The target is a DUF6275 family protein from Micrococcaceae: MSEQDADQFLRKAKDAVITVEYPHHQFIPNELYVVWFCKALGNWKALVSTDVWDGAYWEVTYNGAKQEAYVDTYKKLSNVCIPDRT

The starting antibody Fv, numbered sequentially along its heavy (H:) and light (L:) chains, is: VH: QVQLVQSGAEVRKPGASVTVSCKTSGYTFTDYFMVWVRQAPGQGLEWMGVISALYSKAYFAQKFKGRVTLTRDTSTSTVFMELSSLRSDDTAIYYCARAFYDDSGYYYSYALAFWGQGTLVTVSS VL: DIVMTQSPLSLPVTPGEAASISCRSSQSLPEYNGYYRLDWYLQKPGQSPQLLIYLASNRFTGVPHRFSGSGSGTEFTLKISRVEAEDVGVYYCMQHDQIPTFGQGTKVEIK

Predicted starting complex, target first:
């Protein structure tokens, strides 16, 4: 995958989150980052997060055959500290 | 250069529908949302709705839900706003507007930096 | 929806004097990366609106330095240090933290 192709996909992943979240918070691209992504044939998946909210993730799945994106929204339910040693 | 060129003035009767087009040039059409704003004679600006050019998803101010439809045609880089069930108080200038674009290739903000010339829609019996 | 309330609604000024326009939101606007999602627009007579200030305090390209924005939370201010004849028009604030809403406008005119 060329650097240019990867940049376009990362933009599309962020734009999917921006589109879905528009009524709640109008993200700008610099407020979002891609945690990971993968591509298989014409399909893409990315995990997007933000520094604006703690514990928020969006999993963006792109179906190349249908030319459509799906956005799953995830929120942190709990946070517990477990020390490695005393 | 970013340009937003709107279709010409329209006259309609109450109960009809109207479609205003906004043809864009000078930027990558799918990289931006397009916003619609209206202004009744002698009144302030009123935010109507927004469409994602890439994903064709639209959101509306509550006042306009059910009467406004936003669509786009990526092959012509054009956005369309249809307002149905027109009333006399829909008489206004309708603007399309695009957010600010920075040199890094991403939105800098959602501030509306580029505006169409406006389209007067007159609704009269 | 967030209601934006501008004051004053009409502001007659003498050229060379300072002007100050305020915009109050019905809910506190949160700060993101040091910025507030509040913009200022000028609509000159017979023209489309034009962007002046974005993110509360940033001048858009080509906007004269006599325009400045400030504020936080629920109170935002646009100042014009020395009003010129070309500054005549209606000034609007707009929040875009949620579904965007405009203030009702402040008409600035030369007296």

All structures and effects described here come from prediction and may not reflect real binding.

Relative to the starting design, the first incumbent, H:S52->A/H:Y55->V/H:Y59->R is predicted to make a far poorer binder, with no reliable pose. In CDR-H2, H:S52 hydrogen-bonds to target T19, H:Y55 to the backbone of K12, and H:Y59 to the backbone of T19 and V20 (unprefixed residues are the target's). Removing all three hydroxyls probably loosens the grip on this helix.

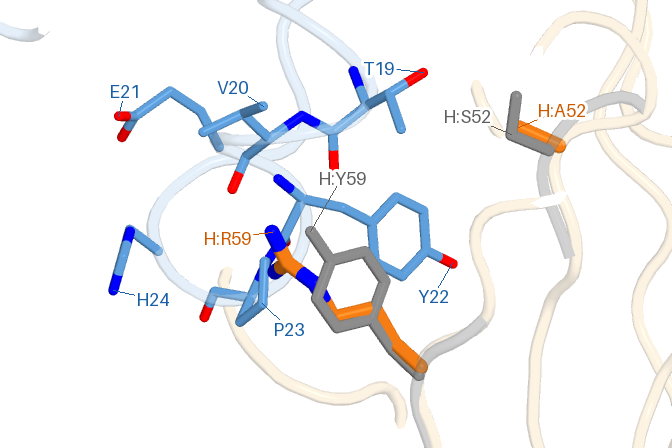
H:Y59->R and H:S52->A near T19, V20 and Y22, overlaid on the incumbent's pose, with old side chains gray, new ones orange and target residues blue. The close-ups each come from a single predicted structure, whose polar contacts are dashed; only those that persist from model to model count as bonds in the text.

The sequence containing H:F33->D/L:Y32->V/L:R37->Q is expected to bind much more loosely and has no dependable pose. H:F33 in CDR-H1 rests on I18, T19 and Y22, a largely nonpolar patch ill suited to a carboxylate. The CDR-L1 mutations also remove the groups that hydrogen-bond to H25 and form a salt bridge with target E31.

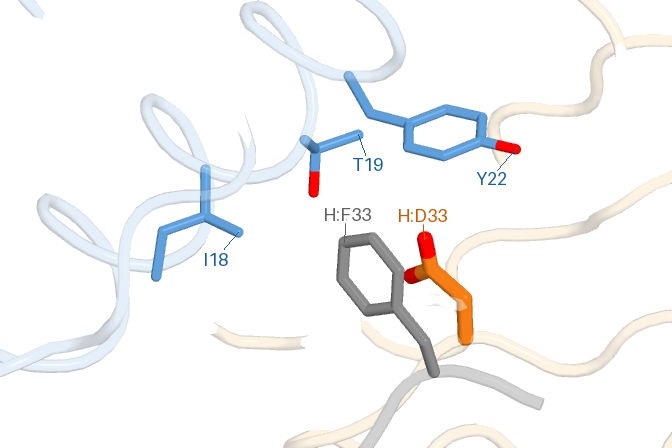
H:F33->D beside target I18, T19 and Y22.

What H:F33->L/H:Y55->N/L:Y32->F does to modelled binding is reduce it sharply, leaving the pose uncertain. Leucine keeps the nonpolar character of H:F33 but lacks its flat face. Asparagine is probably too short to cover D15, A16, T19 and A69 as H:Y55 does, and phenylalanine at L:32 cannot keep the hydroxyl bond to H25.

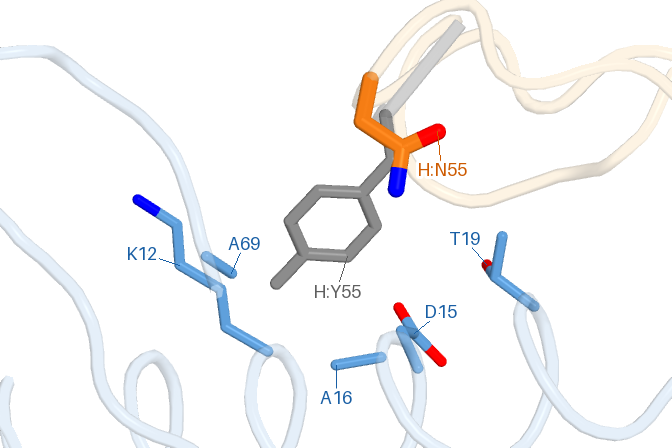
H:Y55->N near target K12, D15 and A16, overlaid on the incumbent's pose.

For H:Y55->D/H:Y106->V/L:D97->T, the prediction flags a large affinity loss and no settled pose. H:Y106 has no stable contact and L:D97 only grazes H24 to Q26, so suspicion falls on H:55, where aspartate gives up the ring and could bring negative charge near D15.

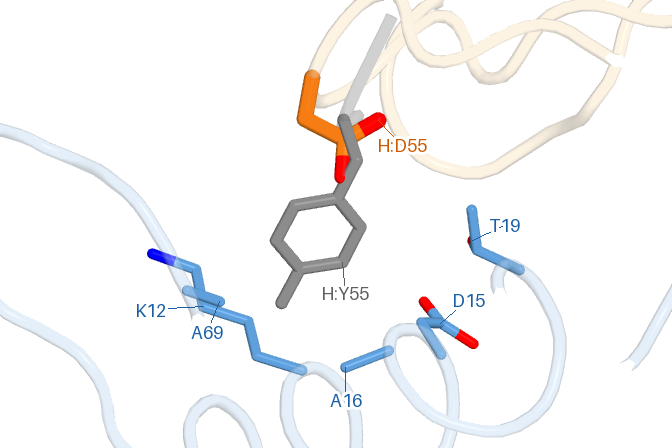
H:Y55->D near target K12, D15 and A16, overlaid on the incumbent's pose.

The thing to know about H:V35->A/H:S52->P/L:D97->Y is that it weakens the predicted interaction. Proline at H:52 still touches T19 but cannot hydrogen-bond to it, and the unmutated L:Y32 loses its bond to H25. Either loss may matter, since H:35 stays out of contact and L:97 remains peripheral.

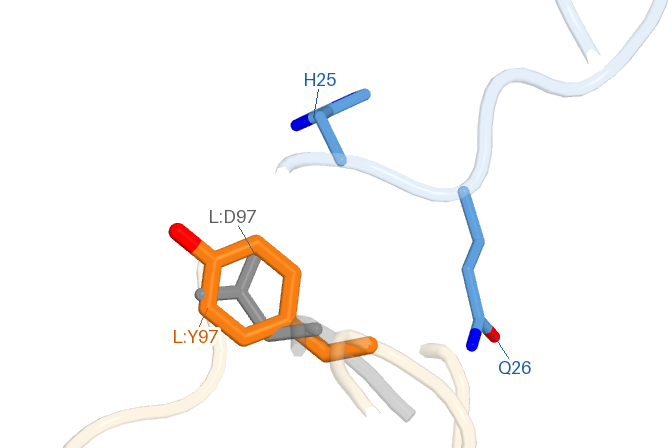
L:D97->Y beside target H25 and Q26.

Against the incumbent, H:F33->H/H:Y59->P/H:Y107->L yields a much poorer predicted binder that cannot be placed with confidence. H:Y107 only brushes I28, so the other mutations are likelier causes. Histidine brings polarity to the I18 patch, while proline removes both the hydroxyl of H:Y59 and the ring lying against Y22 and P23.

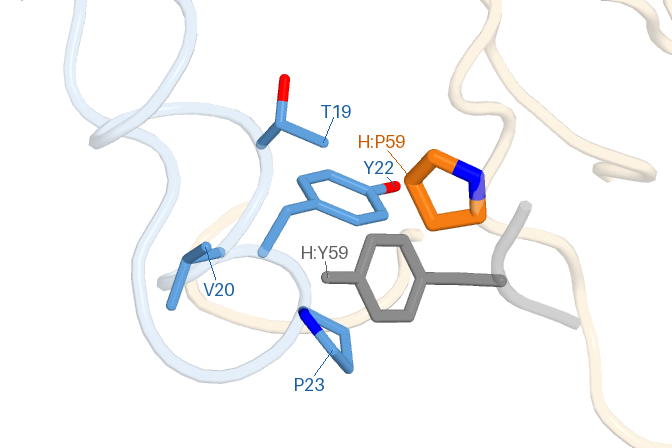
H:Y59->P beside target T19, V20, Y22 and P23.

The mutant containing H:D31->Y/H:Y107->Q/L:Q98->K is predicted to bind more tightly and becomes the incumbent. Tyrosine at H:31 keeps the backbone bond and packing with R11. It gives up a salt bridge to R11 but also removes a negative charge near D15, possibly a favorable exchange. H:Q107 makes no stable contact, L:K98 retains the backbone bond to Q26, and L:Y32 loses its bond to H25. No single mutation can be credited.

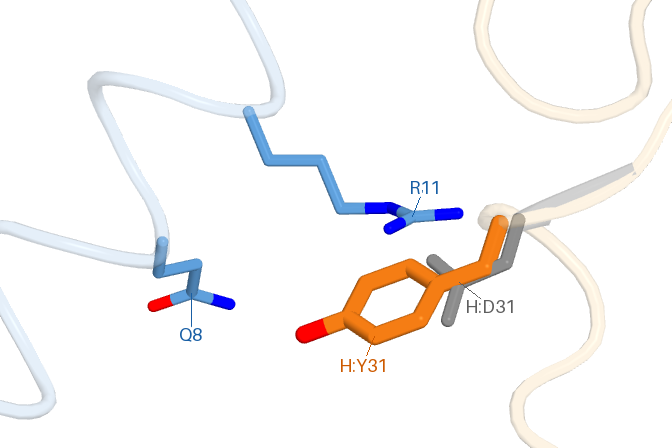
H:D31->Y beside target Q8 and R11.

What H:Y59->M/H:Y110->F/L:Y32->L does to computed binding is cut it severely, with no trustworthy pose. H:Y110 in CDR-H3 lies against Y22, Q26 and F27 and hydrogen-bonds to the backbone of F27, a bond phenylalanine cannot make. Methionine likewise forfeits the bonds of H:Y59, and leucine removes the ring against H25.

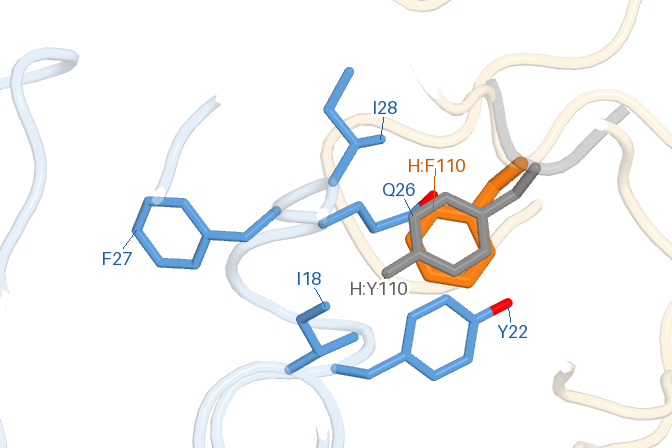
H:Y110->F beside target Y22, Q26 and F27.

With H:Y31->F/H:S109->T/L:R37->Q, the flag is a predicted loss of affinity. H:F31 preserves the R11 contacts, and H:T109 skims I28 as serine did. Glutamine at L:37 still bonds to the Q26 backbone but cannot form the salt bridge with target E31, the most visible explanation.

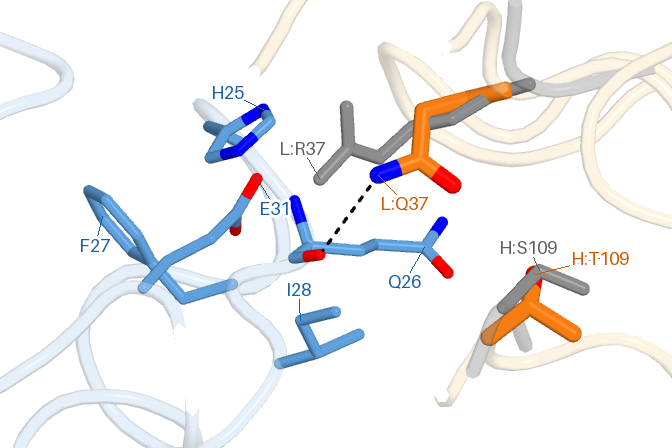
L:R37->Q and H:S109->T near target Q26, I28 and E31.

The main point about H:F33->Y/H:S109->A/L:Y32->R is that it greatly weakens the modelled interaction and leaves no credible pose. The added hydroxyl at H:33 may fit poorly against I18 and Y22, while arginine replaces a ring lying on H25 and V52 with a flexible, charged chain. H:S109 has little contact to lose.

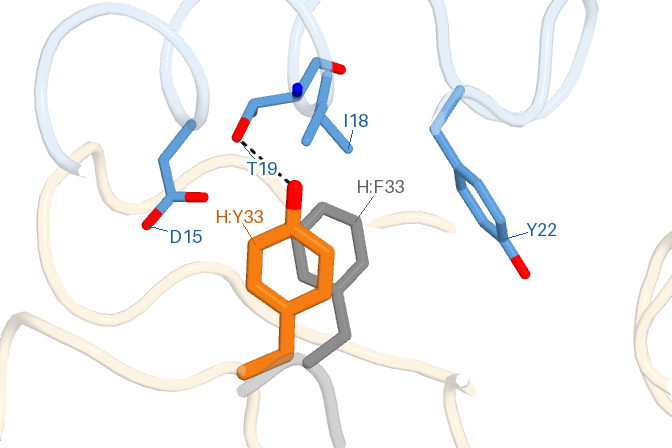
H:F33->Y beside target I18, T19 and Y22.

Relative to the incumbent, H:Y55->H/H:K57->F/H:Y101->V makes a far poorer binder in the prediction, its pose unresolved. Histidine is aromatic but shorter than tyrosine and may not reach the K12 backbone. The contacts of H:K57 with T19 and H:Y101 with P29 are also at stake.

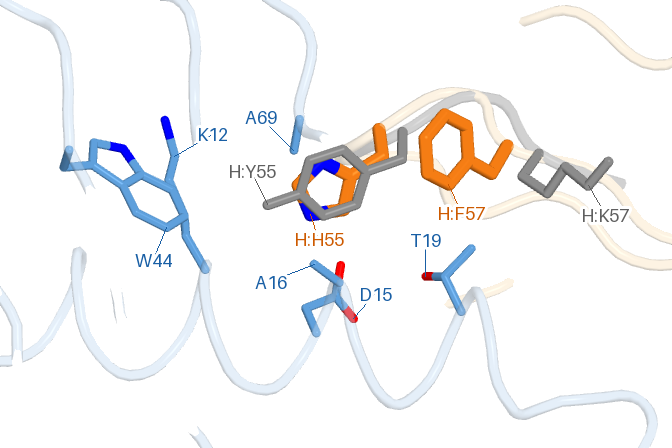
H:Y55->H and H:K57->F near target K12, A16 and T19.

The sequence containing H:Y101->K/H:G105->D/H:Y106->K is expected to bind about as tightly as the incumbent, which stays. None of the new CDR-H3 residues holds a contact. Packing on P29, glancing contacts with N30 and the backbone bond from H:Y31 to R11 all disappear, suggesting that they contribute little here.

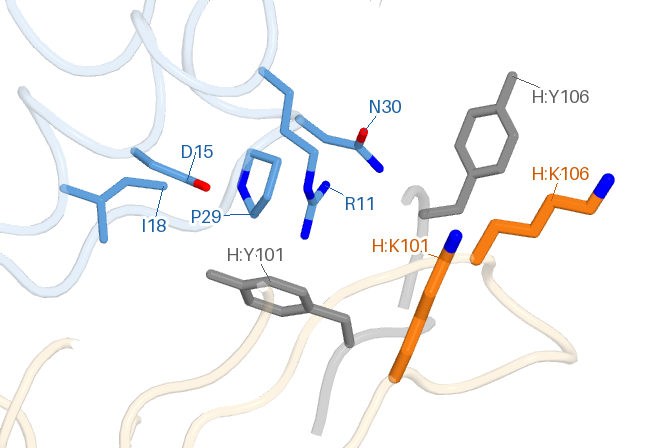
H:Y101->K and H:Y106->K near target P29 and N30.

The effect of H:F33->Y/L:Y32->T/L:P100->Y on predicted binding is a steep reduction, without a reliable pose. Tyrosine at H:33 again accompanies loss of the L:32 ring, so their effects cannot be separated. Replacing L:P100, at the fringe of Y22 and Q26, may also reshape CDR-L3.

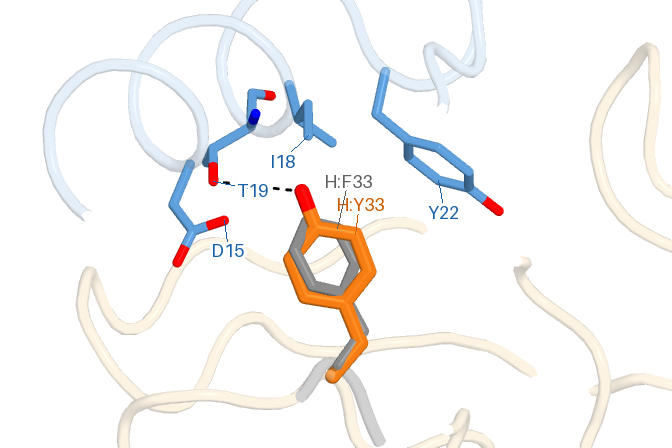
H:F33->Y beside target D15, I18, T19 and Y22.

For H:Y31->F/L:Y32->I/L:N33->L, the prediction flags lower affinity. The contacts do not explain it: H:F31 keeps its hold on R11, L:I32 still covers H25 and V52, and both new light-chain residues pack against target E31. Both mutants carrying H:F31 fall behind, though neither isolates it.

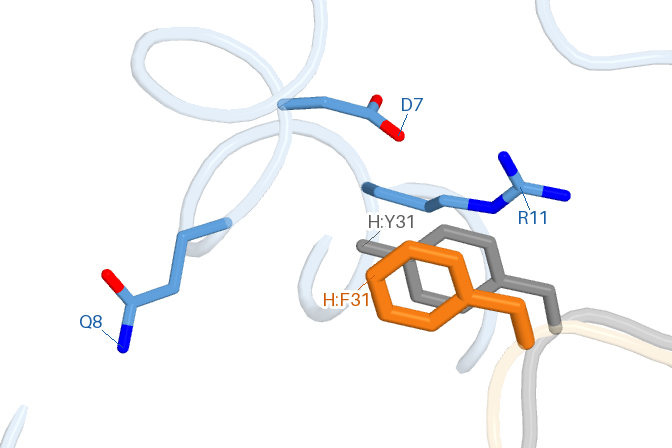
H:Y31->F beside target D7, Q8 and R11.

The thing to know about H:F33->L/H:Y59->H/H:Y108->F is that it is expected to weaken the interaction drastically, leaving no firm pose. Phenylalanine could plausibly preserve the packing of H:Y108 on I28 and P29. More suspect are the lost ring at H:33 and a histidine at H:59 that may fall short of the T19 and V20 backbone.

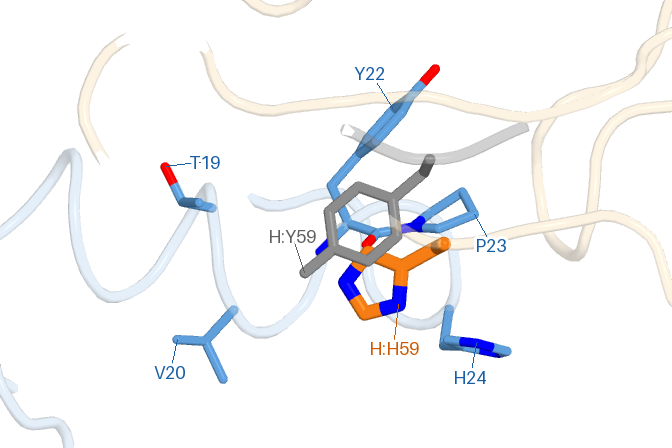
H:Y59->H beside target T19, V20, Y22 and P23.

Compared with the incumbent, H:L54->S/H:A99->G/H:Y106->N makes a better predicted binder and takes its place. Leucine at H:54 lay against the charged K12 and D15, whereas serine hydrogen-bonds to D15. H:N106 gains a backbone bond to N30, and H:G99 makes no contact. Elsewhere, L:R37 and L:H96 gain contacts with Q26 while H:Y59 stops packing on T19. The new polar pairings plausibly account for the gain.

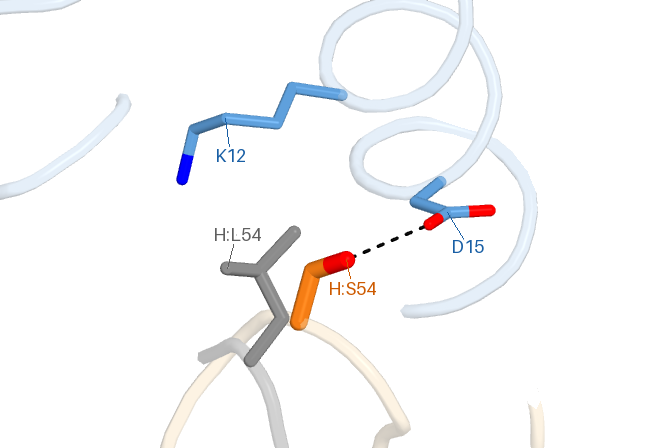
H:L54->S beside target K12 and D15.

The sequence containing H:Y101->G/L:E31->D/L:Y35->H is computed to bind more tightly and becomes the incumbent. None of these positions holds a target contact before or after. L:H96 gains packing on Q26, but its backbone bond to Q26 is lost, as are that of L:K98 and the contact of H:Q107 with I28. The contacts do not explain the gain, which may reflect loop adjustment.

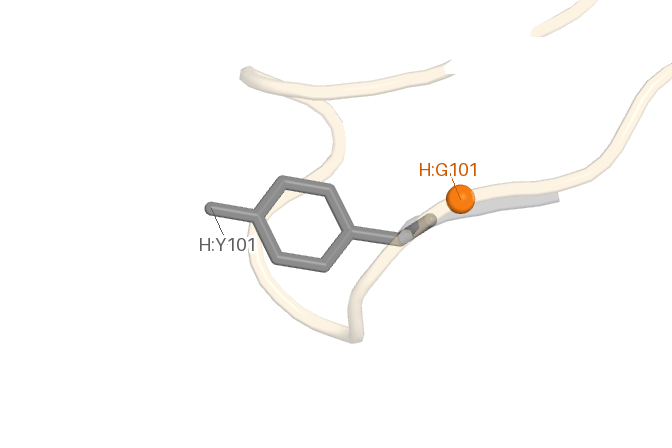
H:Y101->G, with no target residue close enough to be drawn.

What H:K57->S/H:Y59->F/H:G105->R does to predicted binding is reduce it greatly. Phenylalanine at H:59 packs on T19, Y22 and P23 but makes neither bond to the target backbone, suggesting that the hydroxyl matters. H:S57 largely withdraws from T19, H:R105 loses glycine's backbone bond to R11, and L:H96 releases Q26. Restored light-chain bonds to H25, Q26 and target E31 do not compensate.

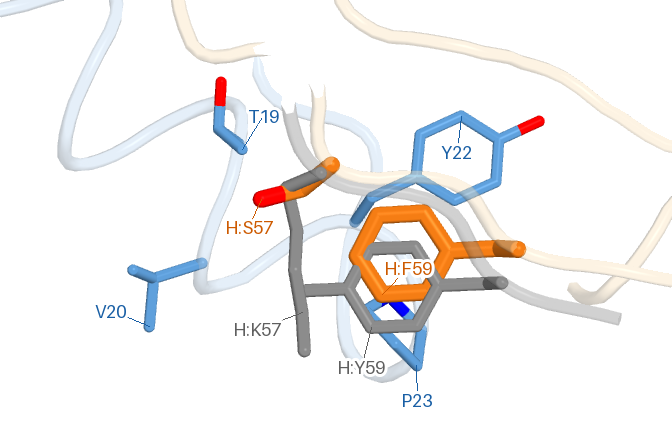
H:Y59->F and H:K57->S near target T19, V20, Y22 and P23.

The best design, predicted to bind far better than the start and with a confident interface, combines H:D31->Y/H:Y107->Q/L:Q98->K, H:L54->S/H:A99->G/H:Y106->N and H:Y101->G/L:E31->D/L:Y35->H: VH: QVQLVQSGAEVRKPGASVTVSCKTSGYTFTYYFMVWVRQAPGQGLEWMGVISASYSKAYFAQKFKGRVTLTRDTSTSTVFMELSSLRSDDTAIYYCARGFGDDSGNQYSYALAFWGQGTLVTVSS VL: DIVMTQSPLSLPVTPGEAASISCRSSQSLPDYNGHYRLDWYLQKPGQSPQLLIYLASNRFTGVPHRFSGSGSGTEFTLKISRVEAEDVGVYYCMQHDKIPTFGQGTKVEIK

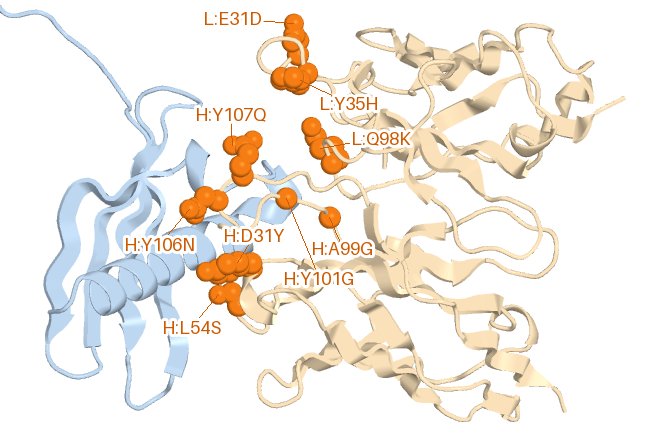
The final complex, with the target pale blue, the binder pale orange and side chains that differ from the start as orange spheres.

The predictions favor an aromatic core: phenylalanine at H:33 against I18 and Y22, and tyrosines at H:55, H:59 and H:110 that pair ring packing with hydrogen bonds to the target backbone. Every mutant altering one of these fares far worse, although always alongside other mutations.

Around that core, the favored residues are serines at H:52 and H:54 to bond with T19 and D15, tyrosine at H:31 against R11, and lysine at H:57 against T19. The target's H25 and Q26 loop is best met by L:Y32, L:R37 and L:H96. In CDR-H3, H:G105 offers its backbone to R11, H:N106 and H:Q107 bond to N30, and H:Y108 covers I28 and P29.

The changes to avoid, on these predictions, are shrinking the core rings, removing their hydroxyls, adding polarity at H:33 and placing negative charge near D15. The room for improvement appears to lie at the rim of the interface and in the loop positions behind it.